# Fitting a nanobody to a bacterial Dabb family protein

A tryptophan, lodged in the short link between a helix and a strand, marked the middle of this site on a bacterial Dabb family protein. The helix offered greasy side chains, while the strand offered backbone hydrogen bonds and neighbouring opposite charges. All structures here were computed, so every effect on binding is a prediction rather than a measurement.

Target sequence: MFIHNVYFWLAIGLDNEAIVAFEEGLESLCQSPPVKSGYYGTPADTHRDVVVNNYSYGMVLIFDDKAGQDAYQVGEVHQCFVAQHMSKWERVVVYDIQTQ

Starting nanobody: DVQLVESGGGLVQPGGSLRLSCAASGRTFSNYDTGWFRQAPGKAREFVVAIYFGVPYTDAVSLEGRFTISRDNAKNTVYLQINSLRPEDTAVYYCASQDEDAHEWRAGRNGFGYWGQGTLVTVSS

Predicted starting complex, target first:
């Protein structure tokens, strides 16, 4: 499996409409082909020293393989999501996992 | 070695247009974020436009629709189209490419580590 993990820090001062649209965008990504399973959410209430909990949203997309992730990257849903929402982002971090 | 070479600058009249080019060697532009910056005399370097995640991104300076980034993958070249030129657009224009050691994306000019020498655009008043 290939697991695509994305963490978004949103700009300060976004209105509620902008945030709702961003969440709808995340939902659309989670449901887009060739994503096998997709989830998004906000930081859990955990506070150990190694826990990063200052992001706004995290998203996890699971693919069968890297070819699925590559197809997702160039796909229309992903490209539209970036075009519509990138102005809302202050910081983005990605962790890609190839399972053993 | 990654090298970026800008061209296409020159002297233009107000209201005119220019297309700047940035040719890369040592990397394939389509695999990296690429951007255009400018620096007017005596001023800090300022972000103009970039391709992030394969998508054009602009800030408030570029929101007037006068600055358009494009890419020709076959020529490994990125372009900046500048329309409706104004005297305040006079600057040295720099092409930039993503640093290989960038660990995150941030809004603005973060994450660029390779820079061209620049091409001068002069808009007569």
């Amino acid at each position: 499996m290939f697991i695509h993990n994305v963490y978004f820090w949103l700009a300060i001062g976004l209105d509620n409409e902008a945030i709702v649209a961003f969440e709808e965008g995340l939902e659309s990504l989670c449901q887009s082909p060739p994503v096998k399973s997709g989830y998004y959410g906000t930081p859990a209430d955990t506070h150990r020293d190694v826990v990063v909990n200052n992001y706004s949203y995290g998203m996890v997309l699971i693919f069968d393989d890297k070819a699925g992730q590559d197809a997702y990257q160039v796909g229309e849903v992903h490209q539209c999501f970036v075009a519509q929402h990138m102005s809302k982002w202050e910081r983005v971090v990605v962790y890609d996992i190839q399972t053993q | 070695d990654v090298q970026l070479v800008e061209s296409g600058g020159g002297l233009v009249q107000p209201g005119g247009s220019l297309r700047l080019s940035c040719a890369a060697s040592g990397r394939t532009f389509s695999n990296y974020d690429t951007g255009w910056f400018r620096q007017a005399p005596g001023k800090a370097r300022e972000f103009v436009v970039a391709i992030y995640f394969g998508v054009p991104y602009t800030d408030a300076v570029s929101l007037e629709g006068r600055f358009t980034i494009s890419r020709d993958n076959a020529k490994n070249t990125v372009y900046l189209q500048i329309n409706s030129l104004r005297p305040e657009d006079t600057a040295v224009y720099y092409c930039a490419s993503q640093d290989e050691d960038a660990h995150e994306w941030r809004a603005g000019r973060n994450g660029f580590g390779y820079w061209g020498q620049g091409t001068l655009v002069t808009v007569s008043s």

Numbering runs sequentially along each chain, without an antibody scheme. The binder's CDR2 loop (including positions 52–57) lay against the target's helix, with Phe53 reaching that central Trp89. Its CDR3 loop (including positions 100–107) followed target Glu90 to Val93. This nanobody was the first working design.

## Design 1: Arg106Tyr + Ala107Lys

Binder Arg106 lay against the like-charged target Arg91, and Ala107 touched target Glu90, sharing a backbone hydrogen bond. The two swaps seemed unfavorable to predicted binding and were dropped. No reliable pose emerged to explain why.

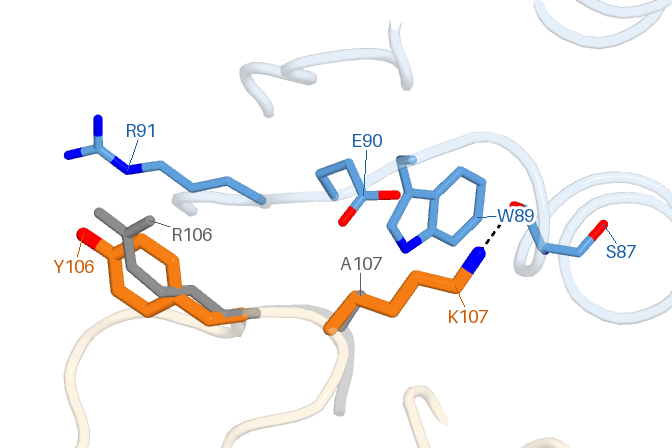
Ala107Lys and Arg106Tyr are shown near target Ser87, Trp89, Glu90 and Arg91, with old side chains gray, new ones orange and target residues blue. Each close-up shows one of several predicted models, with close polar atoms joined by dashes; the text counts only contacts that most of the models share.

## Design 2: Glu104Gly + Arg106Tyr

Binder Glu104 formed a salt bridge with target Arg91, which Arg106 also touched. This variant was predicted to bind far worse. Losing the bridge may have hurt in this setting, but the pose was too uncertain to tell.

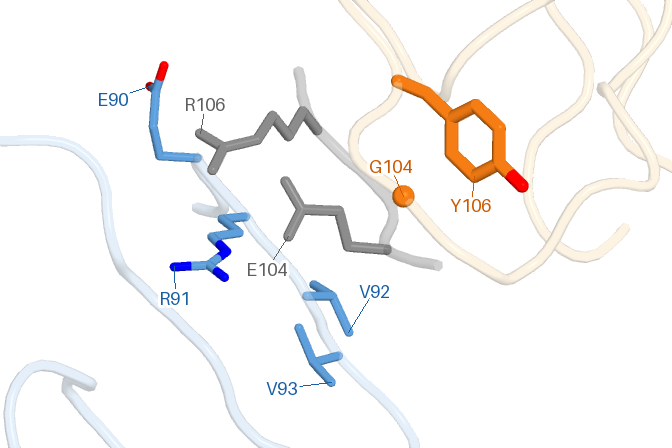
Glu104Gly and Arg106Tyr are overlaid on the earlier pose beside target Glu90 to Val93.

## Design 3: Val55Phe + Arg106Tyr

Binder Val55 rested on Gln79 and Val82 of the target helix, and Arg106 on the strand's Arg91. Carrying two new aromatic rings, the binder was expected to attach far less firmly. Without a dependable pose, neither ring could be blamed.

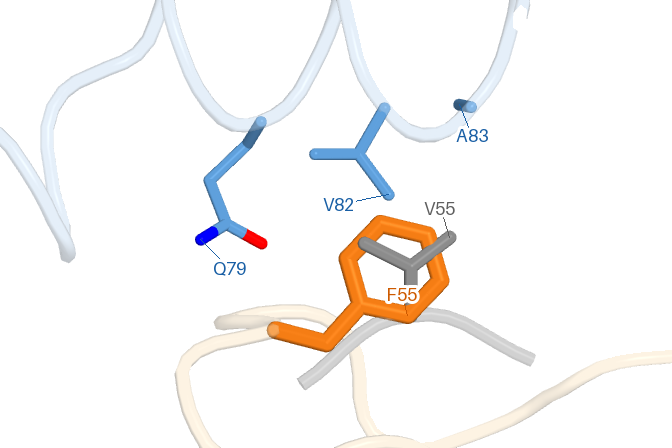
Val55Phe is overlaid on the earlier pose beside target Gln79, Val82 and Ala83.

## Design 4: Val55Phe + Glu104Gly

These swaps replaced the valine against target Gln79 and Val82 and the glutamate paired with target Arg91. Together they appeared strongly unfavorable to modelled binding. No trustworthy contacts emerged, and the starting nanobody remained the working design.

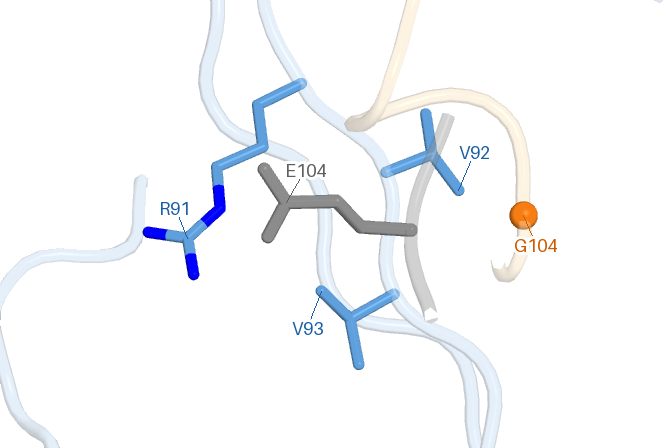
Glu104Gly is overlaid on the earlier pose beside target Arg91, Val92 and Val93.

## Design 5: His103Val + Glu104Gly + Ala107Lys

In CDR3, His103 grazed target Val93, Glu104 paired with Arg91, and Ala107 met Glu90. The variant was predicted to bind better and became the working design.

Lys107 kept the backbone bond to target Glu90, added a salt bridge to it, and hydrogen-bonded to the backbone of Ser87 and Trp89. Val103 and Gly104 only brushed the strand. Binder Trp105 left target Met86 and gained Glu90 and Arg91, while Tyr57 reached Ser87. An amino group suits the free carbonyls at a helix's end, so lysine plausibly offset the lost Arg91 bridge, although no swap was isolated.

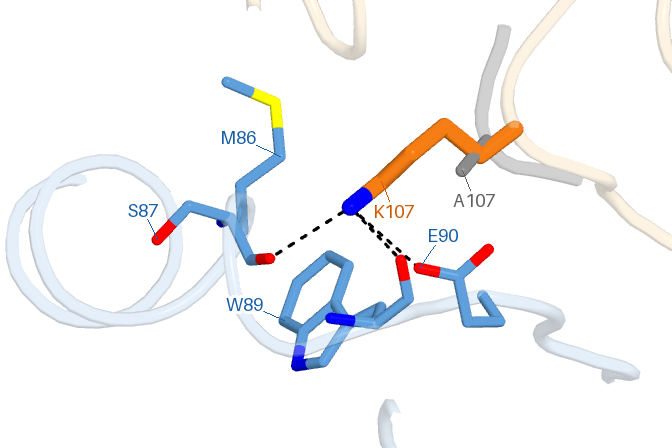
Ala107Lys is shown with target Met86, Ser87, Trp89 and Glu90.

## Design 6: Tyr52Arg + Val55Ile + Lys107Tyr

Binder Tyr52 and Val55 now both leaned on target Met86, while Lys107 engaged Ser87, Trp89 and Glu90. With these swaps, the binder was expected to hold far less firmly. Its placement was uncertain, but tyrosine could not have supplied lysine's salt bridge, one possible cause.

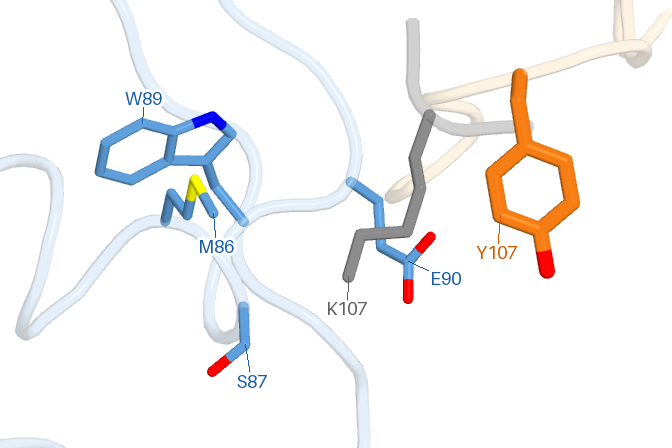
Lys107Tyr is shown with target Met86, Ser87, Trp89 and Glu90.

## Design 7: Val103His + Gly104Glu + Lys107Arg

Binder Val103 and Gly104, both skimming the strand, reverted to their original residues, and arginine replaced the lysine at target Glu90. The combination seemed unfavorable to predicted binding.

Glu104 regained its bridge to target Arg91, though Arg106 stopped packing there. Arg107 bonded to the backbone of target Met86 and Trp89 but lost Ser87 and Glu90. Its broader charged group may have fitted this corner less well, although the reversions could also have contributed.

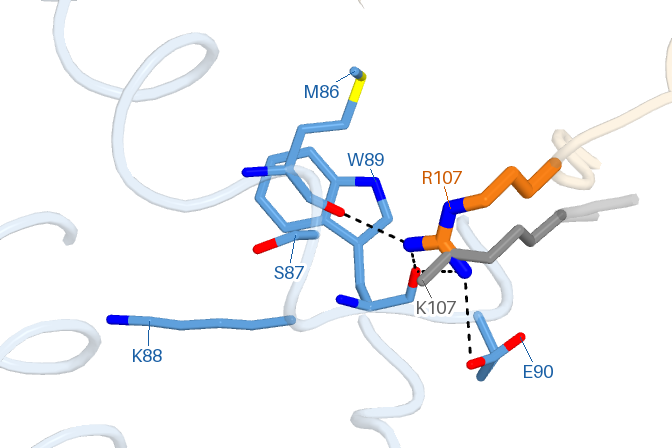
Lys107Arg is shown with target Met86 through Glu90.

## Design 8: Phe53Leu + Tyr57Met

Binder Phe53 nestled among target Val82, Met86 and Trp89, and Tyr57 covered Met86 and Ser87. The variant bound far worse in the prediction. No convincing pose was found, but removing two rings may have left the helix poorly covered.

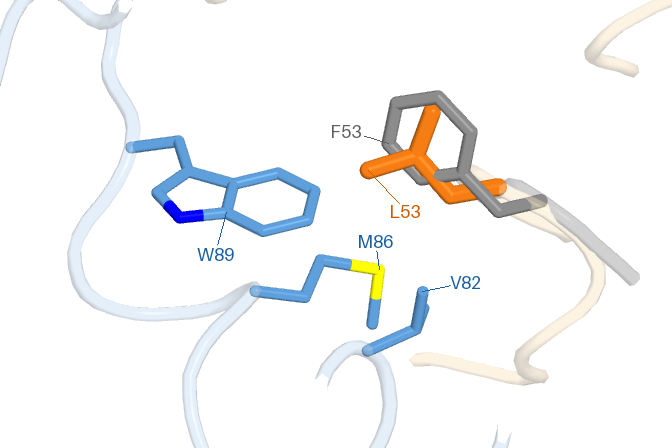
Phe53Leu is overlaid on the earlier pose beside target Val82, Met86 and Trp89.

## Design 9: Asp101Asn + Arg106Tyr

Binder Asp101 had no lasting target contact, and Arg106 still lay against target Arg91. Carrying both swaps, the binder was predicted to attach more firmly, and this became the working design.

Tyr106 packed against Arg91 and hydrogen-bonded to it, while Asn101 stayed unengaged. Relief of charge repulsion was a plausible reason, though Asn101 might have helped indirectly. Tyr106 had also appeared in the poorer designs 1 to 3, so any benefit apparently depended on the surrounding sequence.

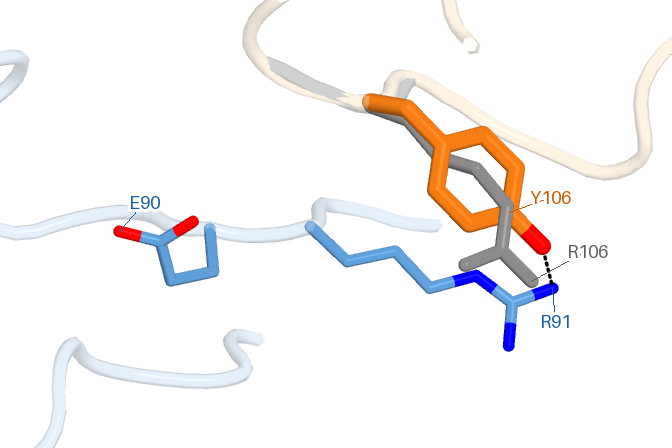
Arg106Tyr is shown with target Glu90 and Arg91.

## Design 10: Phe53Leu + Lys107Arg

Binder Phe53 contacted target Val82, Met86 and Trp89, and Lys107 bonded to Ser87, Trp89 and Glu90. Swapping both looked highly unfavorable to computed binding.

Leu53 merely grazed Met86. Arg107 kept the Glu90 salt bridge and the Trp89 bond but lost Ser87. The vanished hydrophobic packing seemed the likelier cause, though arginine may have added to the loss.

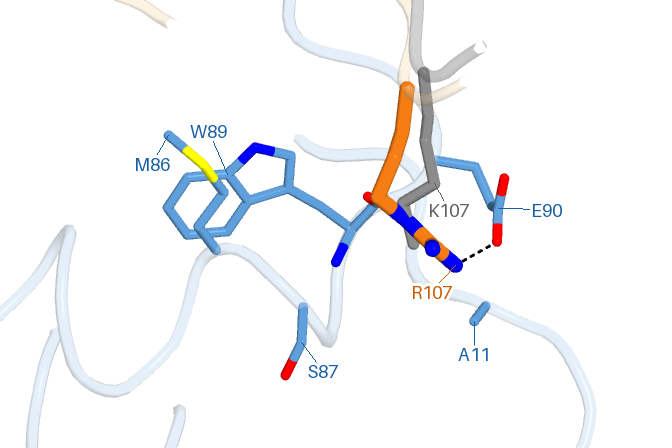
Lys107Arg is shown with target Ala11, Met86, Ser87, Trp89 and Glu90.

## Design 11: Val55Phe + Glu100Asp

Binder Val55 rested on target Met86, and Glu100 made no consistent contact. This variant was predicted to bind better, and both swaps entered the working design.

Phe55 spread across target Val82, Ala83 and Met86, while Asp100 found no steady partner. The larger ring probably buried more of the helix's nonpolar face. It was never tested alone, however, and had fared badly in different company in designs 3 and 4.

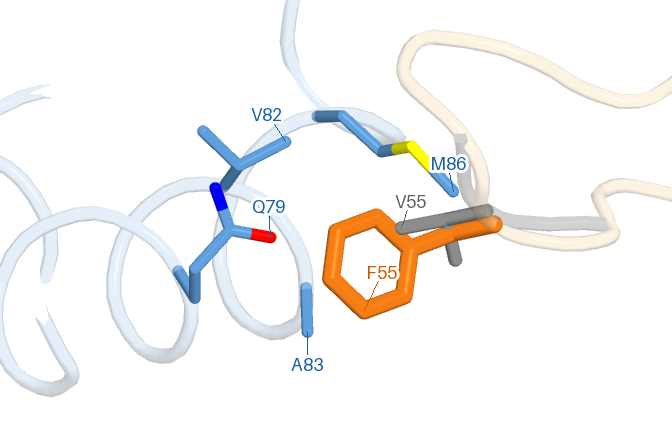
Val55Phe is shown with target Gln79, Val82, Ala83 and Met86.

## Design 12: Phe55Val + Asn101Asp + Lys107Arg

Binder Phe55 covered the helix, Asn101 had no regular partner, and Lys107 held target Ser87, Trp89 and Glu90. With all three swapped, the binder was expected to attach much less firmly.

Val55 kept target Ala83 and Met86 but lost Val82. Arg107 retained the salt bridge and leaned on Trp89, yet again missed Ser87. Either loss, or the restored charge at 101, could have mattered.

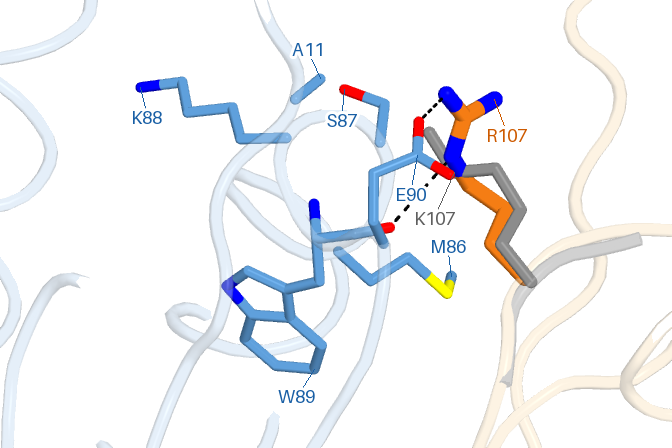
Lys107Arg is shown with target Ala11 and Met86 through Glu90.

## Design 13: Phe53Asn + Gly104Trp

Binder Phe53 occupied the patch around target Trp89, and Gly104 had only lightly touched the strand. These swaps seemed severely unfavorable to predicted binding. The pose was unresolved, but polar asparagine would suit a greasy patch poorly, and tryptophan may have crowded the strand.

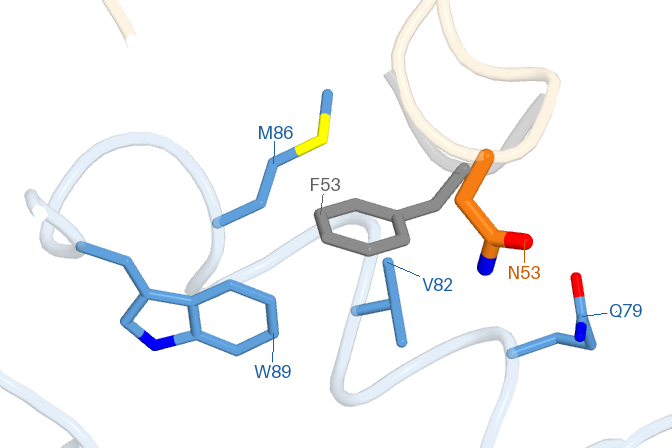
Phe53Asn is overlaid on the earlier pose beside target Gln79, Val82, Met86 and Trp89.

## Design 14: Tyr52Lys + Tyr106Phe + Lys107Asn

Binder Tyr52 brushed target Met86, Tyr106 hydrogen-bonded to Arg91, and Lys107 paired with Glu90. The variant was computed to bind far worse and could not be placed reliably. Removing the hydroxyl at 106 and the charge at 107 may have loosened CDR3.

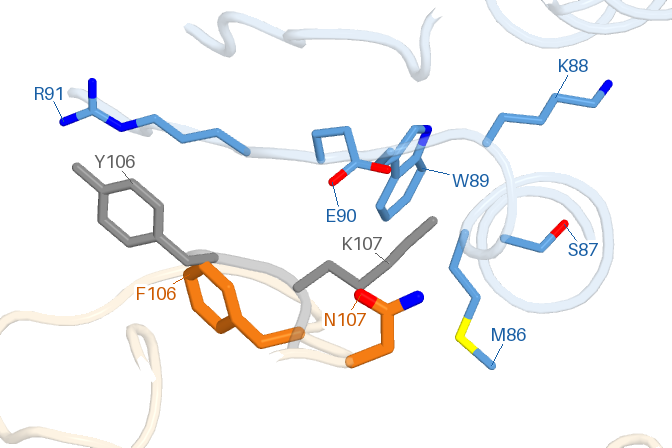
Lys107Asn and Tyr106Phe are overlaid on the earlier pose beside target Met86 through Arg91.

## Design 15: Tyr57Phe + Asn101Arg + Val103Phe

Binder Tyr57 touched target Ser87, Asn101 lacked steady contacts, and Val103 now made a backbone hydrogen bond to Arg91. Carrying these swaps, the binder was predicted to attach less firmly.

Phe57 added target Met86, Phe103 kept its bond and gained Val93 and Tyr95, and Arg101 stayed unengaged. These broader contacts did not explain the decline.

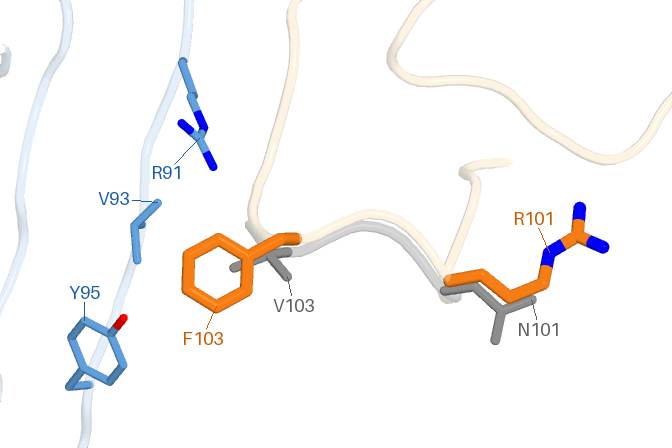
Val103Phe and Asn101Arg are shown with target Arg91, Val93 and Tyr95.

## Design 16: Tyr52Gln + Tyr57Ile

Binder Tyr52 skimmed target Met86, and Tyr57 rested on Ser87. Replacing both appeared very unfavorable to modelled binding, leaving no credible pose. Such modest contacts hardly explained so large a loss; perhaps the tyrosines also supported the shape of CDR2.

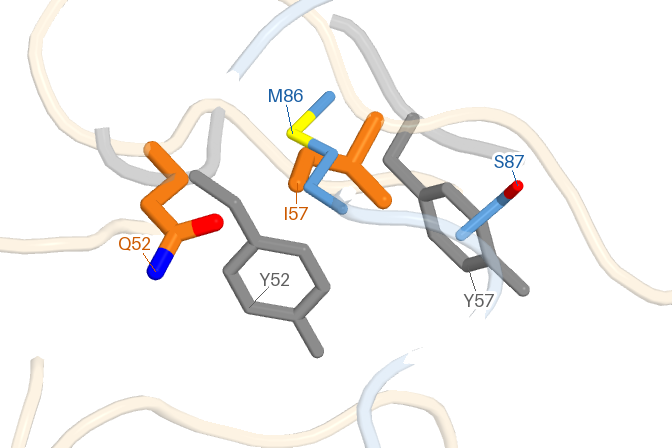
Tyr57Ile and Tyr52Gln are overlaid on the earlier pose beside target Met86 and Ser87.

## Design 17: Phe53Pro + Tyr106Leu

Binder Phe53 sat against target Val82, Met86 and Trp89, and Tyr106 against Arg91. The variant was predicted to bind far worse. Its contacts were uncertain, but proline may have distorted CDR2 while removing its phenyl ring at 53, and leucine had no hydroxyl to offer Arg91.

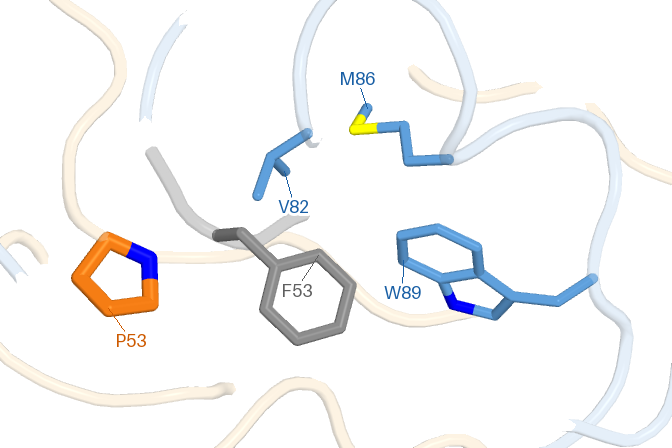
Phe53Pro is shown with target Val82, Met86 and Trp89.

## What the predictions favored

Design 11 was the best overall, with far better predicted binding than the start and a confidently modelled interface. It carried Val55Phe + Glu100Asp + Asp101Asn + His103Val + Glu104Gly + Arg106Tyr + Ala107Lys.

Final sequence: DVQLVESGGGLVQPGGSLRLSCAASGRTFSNYDTGWFRQAPGKAREFVVAIYFGFPYTDAVSLEGRFTISRDNAKNTVYLQINSLRPEDTAVYYCASQDDNAVGWYKGRNGFGYWGQGTLVTVSS

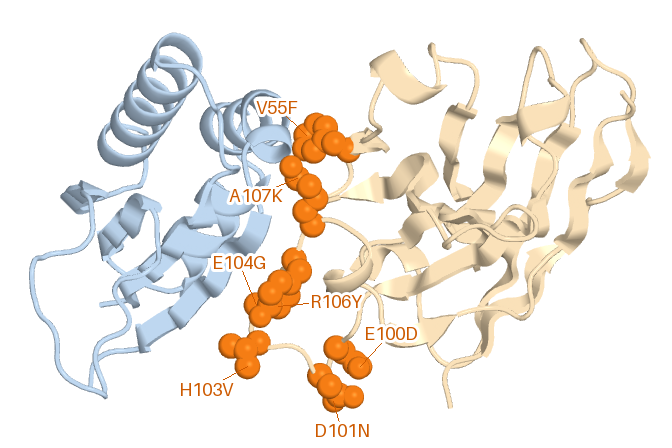
The final complex is shown with the target pale blue, the binder pale orange and side chains that differ from the start as orange spheres.

Against the target's helix, the predictions favored aromatic binder residues: Phe53 on Val82, Met86 and Trp89, Phe55 on Val82, Ala83 and Met86, and Tyr57 on Ser87. Along the strand, they favored a neutral, hydrogen-bonding Tyr106 beside target Arg91, and Lys107 linking Glu90 to the backbone of Ser87 and Trp89. Binder Val103 added a backbone bond to Arg91, and Trp105, never varied, lay along Trp89 to Val92, pairing with Val92's backbone.

The predictions argued against replacing binder Phe53, Lys107 (even with arginine), Tyr52 or Tyr57. Because swaps always came in groups, these preferences were inferences from combinations, and Phe55, Gly104 and Tyr106 featured in gains only when Val103 and Lys107 were also present.